Client: What is the starting design, and how does it sit on the target?

Consultant: It is a 93-residue minibinder against an Activator of Hsp90 ATPase homologue 1/2-like C-terminal domain-containing protein from Mycobacteriales. The structures and outcomes here are computed predictions, with no binding measurements behind them.

Target: MTNTAREHLGQIQRDGDLVGIRYERVLRHPVAKVWRALTESDSLRQWFPTDIAGFGRPGADLTFTFWPETVEYATDEMGMTGLPPVLHGELVTWNPPHELEFRWDTERLHYVLTPDGDGTVLVFTVWLGAAPDVSGVEDPAAGYHVCLDRLAAALDAEPVGMPPASEVHALERRYADAFGSSHV

Starting binder: MDLRRRDFSSPWDLLEYARREGGGDDEAIDQMEKLLRSFERRRDDRRGRRFRFFAFFAFKLFAYYLRENGFSVDREMLSSFFKRVLMYLFFMR

In silico complex, binder last:
Amino acid sequence: MTNTAREHLGQIQRDGDLVGIRYERVLRHPVAKVWRALTESDSLRQWFPTDIAGFGRPGADLTFTFWPETVEYATDEMGMTGLPPVLHGELVTWNPPHELEFRWDTERLHYVLTPDGDGTVLVFTVWLGAAPDVSGVEDPAAGYHVCLDRLAAALDAEPVGMPPASEVHALERRYADAFGSSHV
Amino acid sequence: MDLRRRDFSSPWDLLEYARREGGGDDEAIDQMEKLLRSFERRRDDRRGRRFRFFAFFAFKLFAYYLRENGFSVDREMLSSFFKRVLMYLFFMR
Repeated sequence: MTNTAREHLGQIQRDGDLVGIRYERVLRHPVAKVWRALTESDSLRQWFPTDIAGFGRPGADLTFTFWPETVEYATDEMGMTGLPPVLHGELVTWNPPHELEFRWDTERLHYVLTPDGDGTVLVFTVWLGAAPDVSGVEDPAAGYHVCLDRLAAALDAEPVGMPPASEVHALERRYADAFGSSHV
Repeated sequence: MDLRRRDFSSPWDLLEYARREGGGDDEAIDQMEKLLRSFERRRDDRRGRRFRFFAFFAFKLFAYYLRENGFSVDREMLSSFFKRVLMYLFFMR
């Protein structure tokens, strides 16, 4: 049911010197349900790398907390130390259930939800910052692509599976080819 | 010699270059070294396929952020690198 959304690549978006990636996804769920999936911790846990706290008023400070099991895996299994436990951001637009925009660390995420019959058209744009070219943009592009695929799966009450690392790598290469980017 | 065109055939070569030539944060380089050593210790683990794919992504990400930061490791580069690593670990759990 949800695999068609996985085939649609995000597209480079520019605003002056700013580089972003725009995705358009058709979701077979009402706007209110999609809105809850973007904003409620139980739903975020299914598809987004962090919990988000502080929604309410534009200008509010937001905190982004990586899920404990991910941090434990990084520290216990990978031997990583000095990880940032919490990242910060700012709520930019809060217009439930139609428009959400916030800064997450150095990136800005913008969601627009529009009714489409019984479903929703989601337009998601992530702004990565100023850049002279799109070299390396395939990494965040693939990451957010996976997030949106997981969002759709969670909404469909399907298993929100972990993509194999090889599939994420292949997706990065598809984006690099589509963007004309240099590969590492 | 144009160092931006230099091929790094292993993560250890890249770390040696960054430690020798970079003006970056020794703690960030040490953290990446710990990650690579943890990966090597677990290479033959029953989870070896997951570690191989993760090590490939971590190496690719580190090389990318290092090149984008002019082969200097600083707090901003480290934060961006760790953010991406944690995103991938979230997907791989």

Binder helix 4 makes most of the contacts, laying hydrophobic side chains against target residues such as W47, F66 and M78. Helix 3 reaches the target's A165 to E172 stretch, and helix 2 meets its M78 and M80. This design is the first baseline, and every mutation is in the binder.

Client: What does L89K do? The leucine in helix 4 rests against the target's Y73, A74 and M78.

Consultant: It ranks worse, and the binder has no reliable placement. A charged side chain probably suits this nonpolar patch poorly.

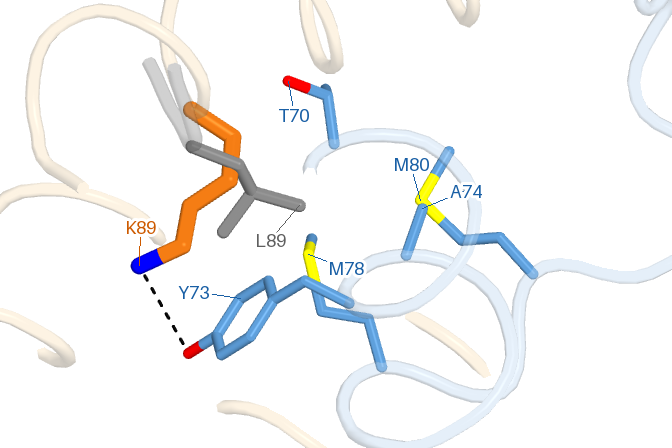
L89K near target Y73, A74 and M78, with the old side chain gray, the new one orange and target residues blue. Only one of the repeated predictions is pictured each time, with dashes for its possible hydrogen bonds; the discussion ignores those that don't recur across predictions.

Client: And R47M, replacing the helix 3 arginine that forms a salt bridge with target E77?

Consultant: It is predicted to be neutral, so the baseline stays. Methionine cannot form that bridge, suggesting it is dispensable, but the uncertain pose leaves doubt.

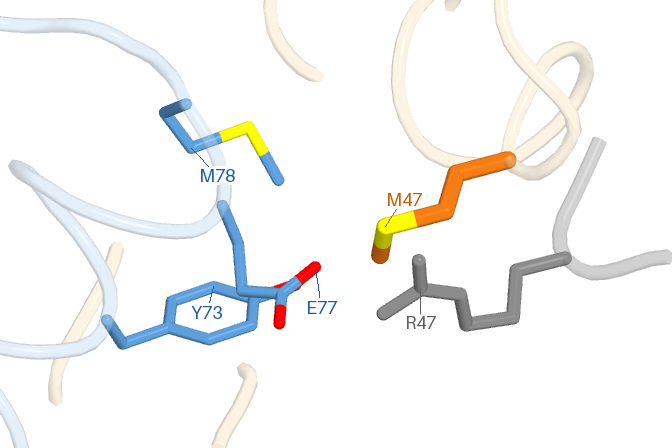
R47M beside target Y73, E77 and M78.

Client: K83 in helix 4 touches target L87 and W104, hydrogen-bonds to the W104 backbone and pairs with E107. What about K83I?

Consultant: It is expected to hurt. No clear pose emerges, but isoleucine lacks the amino group that both polar interactions need.

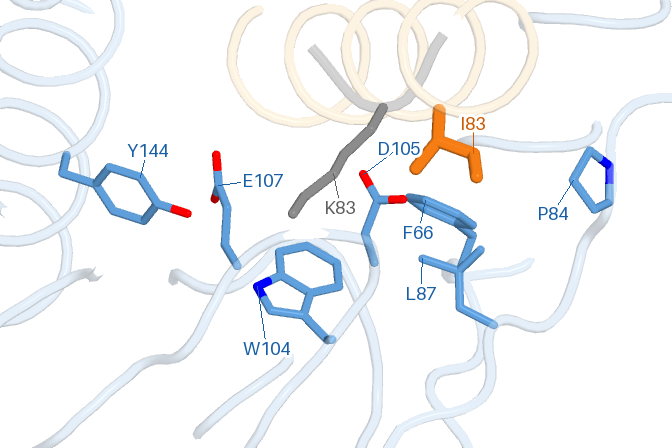
K83I with target L87, W104 and E107.

Client: R93, at the binder's tip, lies against target E69, T70 and Y73. How does R93Y fare?

Consultant: It ranks about the same and is not kept. Tyrosine retains only Y73, while binder K60 gains a salt bridge to target D139 and some packing elsewhere disappears. These shifts may offset one another.

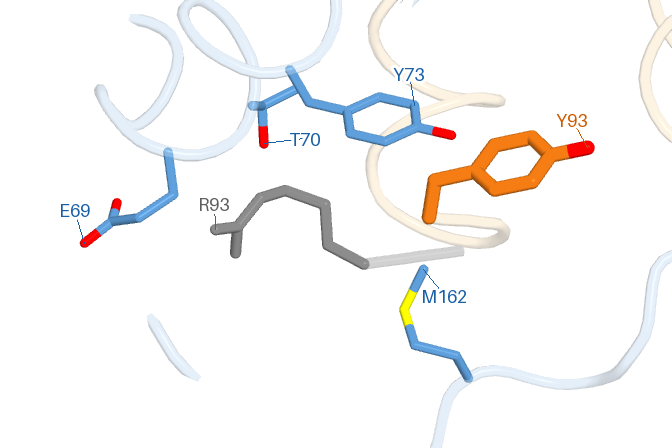
R93Y near target E69, T70 and Y73.

Client: What about F39I, in helix 2, where the phenylalanine has no steady target contact?

Consultant: The predicted effect is positive, and it becomes the baseline. Isoleucine makes no steady contact either. Binder K60 gains the bridge to target D139, but that also appeared with R93Y, and other contacts vanish. The contacts do not explain the improvement.

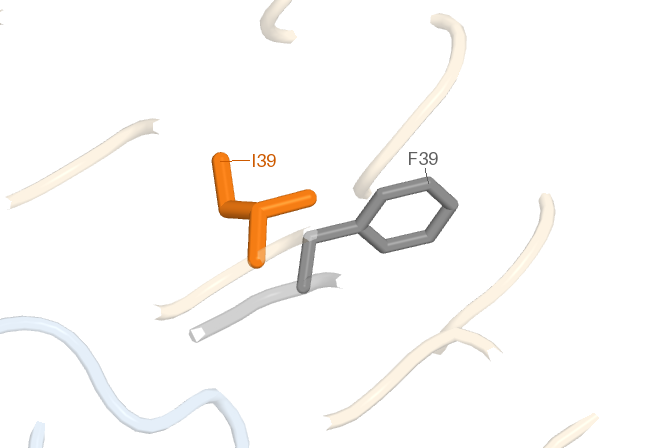
F39I, with the old binder laid onto the new pose and no target residue near enough to draw.

Client: How about K83N? The lysine still engages target L87, W104 and E107.

Consultant: It ranks far worse, with no dependable pose. Asparagine is polar but short and uncharged. Taken with K83I, this suggests the site wants lysine's reach and positive charge.

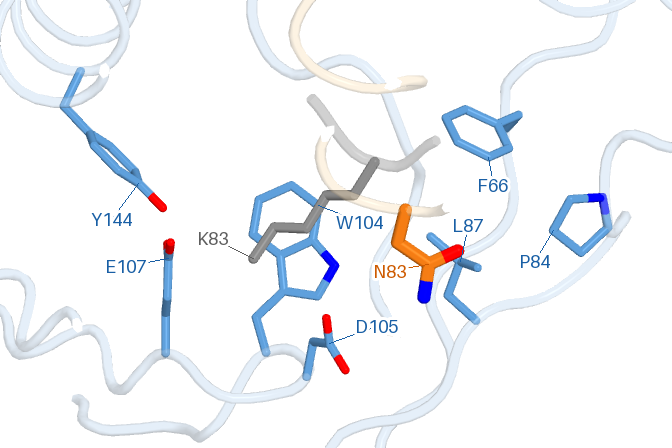
K83N with target L87, W104 and E107.

Client: In this baseline, F91 of helix 4 contacts target P49, V146, C147 and R150. What does F91L do?

Consultant: It is predicted to strengthen binding and is carried forward. Leucine sits against target G143, V146 and C147, while binder F90 and R93 gain backbone hydrogen bonds to target R150 and P163, respectively. The smaller side chain may let the helix end settle closer.

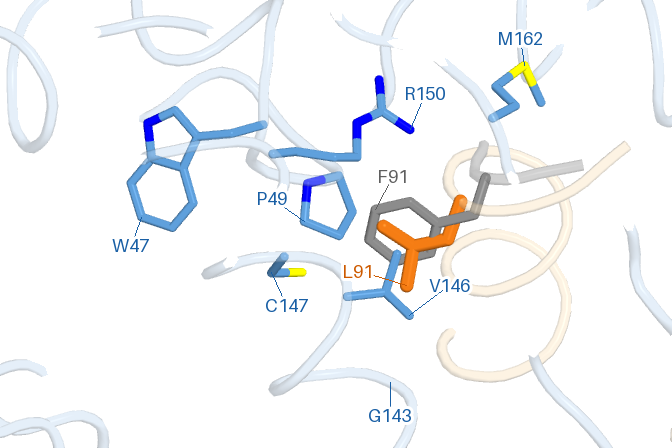
F91L among target G143, V146, C147 and R150.

Client: Y88, also in helix 4, only grazes target V168 at this point. And Y88R?

Consultant: That is expected to help, and it joins the baseline. Arginine forms a salt bridge with target E172. Some neighboring packing is lost, but trading a marginal contact for a complementary charge probably outweighs that.

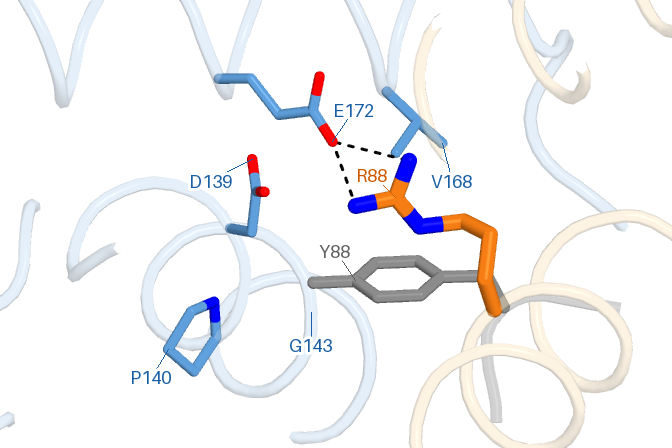
Y88R near target D139, V168 and E172.

Client: What happens with L89S, given the leucine's contacts with target Y73, A74 and M78?

Consultant: It is predicted to weaken binding. Serine reaches only A74 and is probably too small and polar to cover the patch.

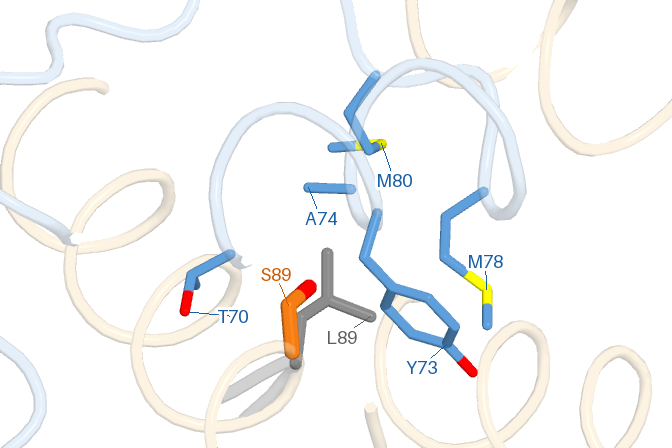
L89S beside target Y73, A74 and M78.

Client: Take L61A with M87R. L61 in helix 3 has no steady target contact, while M87 in helix 4 nestles against target P49, F66, W104 and Y144.

Consultant: The pair is predicted to be strongly deleterious, and the pose becomes unreliable. Burying arginine among those rings is a plausible cause, but L61A could also disturb the binder's fold. This design cannot separate them.

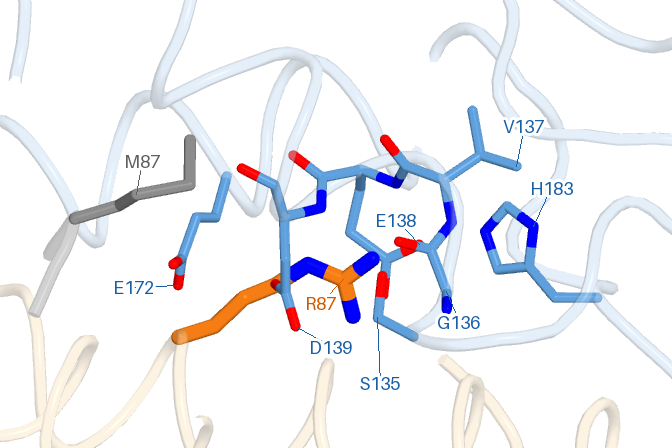
The design carrying M87R, laid onto the earlier pose, with target residues including S135, G136, D139 and E172.

Client: And M87E alone, at that same pocket of target P49, F66, W104 and Y144?

Consultant: The predicted effect is strongly negative, again without a trustworthy pose. Here the mutation is isolated, and the likely cost is burying a charge in a hydrophobic pocket.

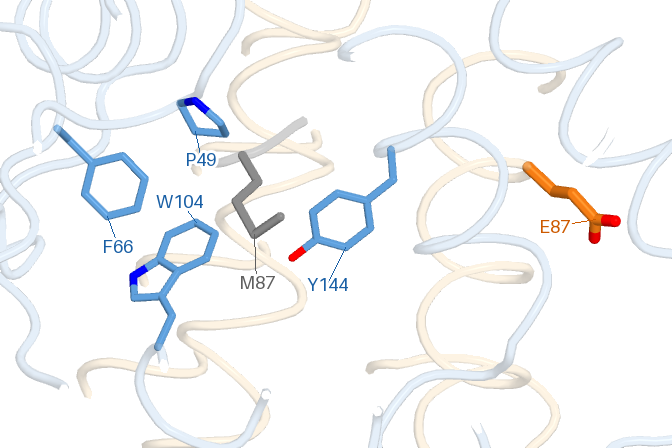
M87E, laid onto the earlier pose, among target P49, F66, W104 and Y144.

Client: What does L89V make of the leucine's patch on target Y73, A74 and M78?

Consultant: It ranks about level, so leucine stays. Valine keeps Y73 and A74 and touches T70 instead of M78. Alongside the lysine and serine results, this suggests that nonpolar character matters more here than exact shape.

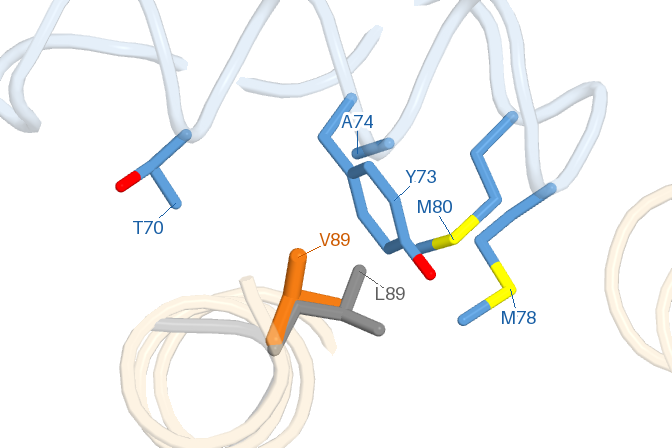
L89V with target T70, Y73, A74 and M78.

Client: How do K34R and L35P fare together in helix 2? K34 brushes target T81, and L35 leans on target M80.

Consultant: They are expected to hurt. R34 has no steady contact, P35 still touches target M80, and binder L91 loses its backbone hydrogen bond to target R150. Proline may distort the helix, though neither mutation is isolated.

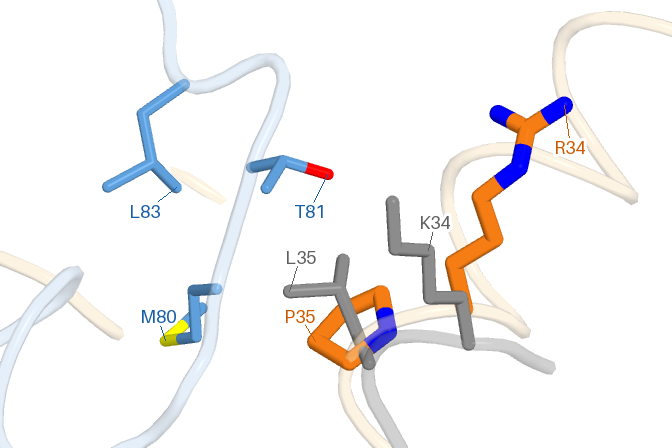
L35P and K34R near target M80, T81 and L83.

Client: L91 now touches target V146, and its backbone hydrogen-bonds to R150. What about L91E?

Consultant: It ranks far worse, and its placement is uncertain. Even with target R150 nearby, glutamate probably pays heavily for sitting on a surface that accepts phenylalanine and favors leucine.

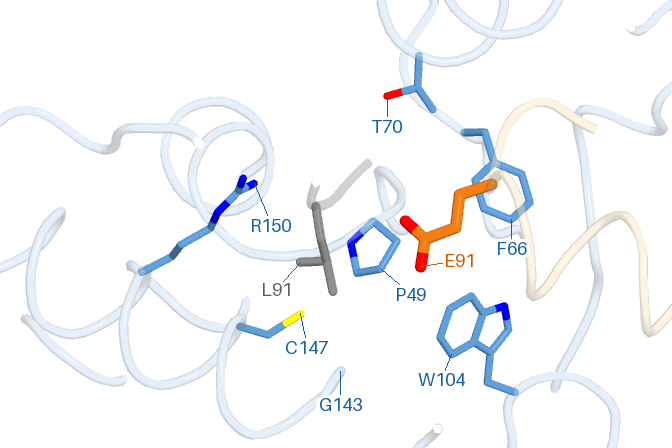
L91E, laid onto the earlier pose, near target G143, C147 and R150.

Client: And L35M with R50E? L35 contacts target M80, and R50 in helix 3 contacts target A165.

Consultant: The combination is predicted to be beneficial and becomes the baseline. M35 only skims target M78, and E50 skims Y73 and M78. Elsewhere, binder Q31 gains a hydrogen bond to the target T81 backbone, binder F81 meets target M80, and binder R88 adds a bridge to target D139, while a few contacts are lost. The benefit may be indirect, and neither mutation can be credited alone.

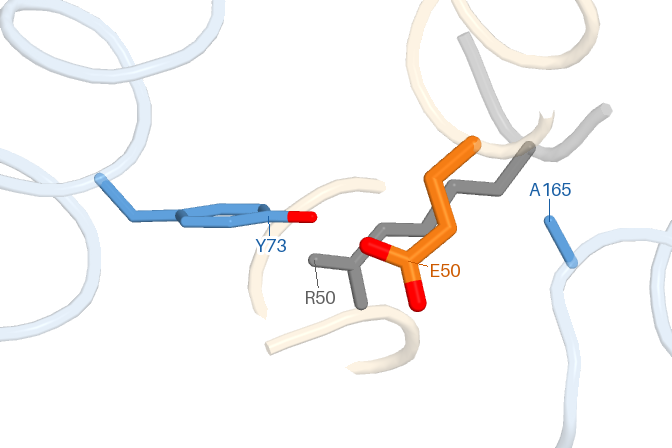
R50E with target Y73 and A165.

Client: What does F81Y do, with that helix 4 phenylalanine now against target M80?

Consultant: It is predicted to be neutral and is not adopted. Tyrosine has no steady target contact. Binder R42 takes over the bridge to target E77 from binder R47, and packing shifts elsewhere, so gains and losses may cancel.

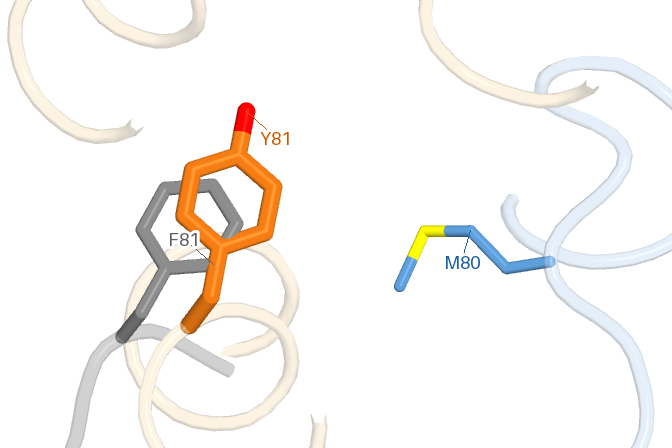
F81Y beside target M80.

Client: Which design is best overall?

Consultant: The one carrying L35M, F39I, R50E, Y88R and F91L. It ranks far better than the start, and its predicted interface is confident.

Final binder: MDLRRRDFSSPWDLLEYARREGGGDDEAIDQMEKMLRSIERRRDDRRGREFRFFAFFAFKLFAYYLRENGFSVDREMLSSFFKRVLMRLFLMR

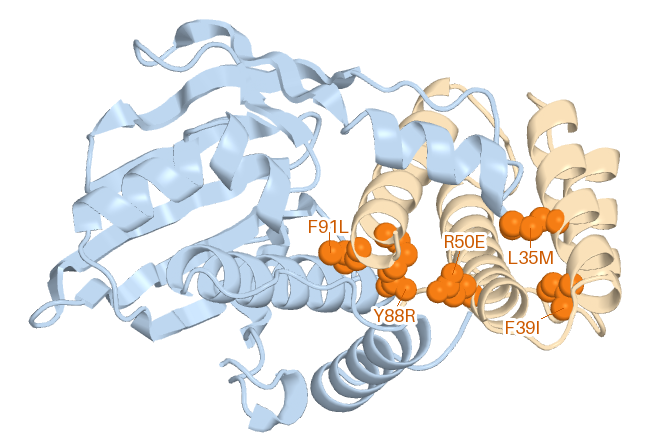
The final complex, with the target pale blue, the binder pale orange and side chains that differ from the start as orange spheres.

Client: So what does this target want from a binder?

Consultant: The predictions favor a hydrophobic face on helix 4 with positive charges at its edges. Binder position 87 suits methionine against target P49, W104 and Y144. Position 89 takes leucine or valine against target Y73 and A74, and position 91 prefers leucine to phenylalanine near target V146. Binder F82, L86 and F90 extend that face, with F51 and F54 covering target M78, although none of these is varied.

At the edges, the predictions favor lysine at binder position 83 for target E107 and the W104 backbone, and arginine at 88 for target D139 and E172. Positions 47, 81 and 93 look more tolerant, on one substitution each. Avoid charges at 87, 89 and 91, serine at 89, and giving up the lysine at 83. Proline in helix 2 is also suspect, though it appears only in a paired change.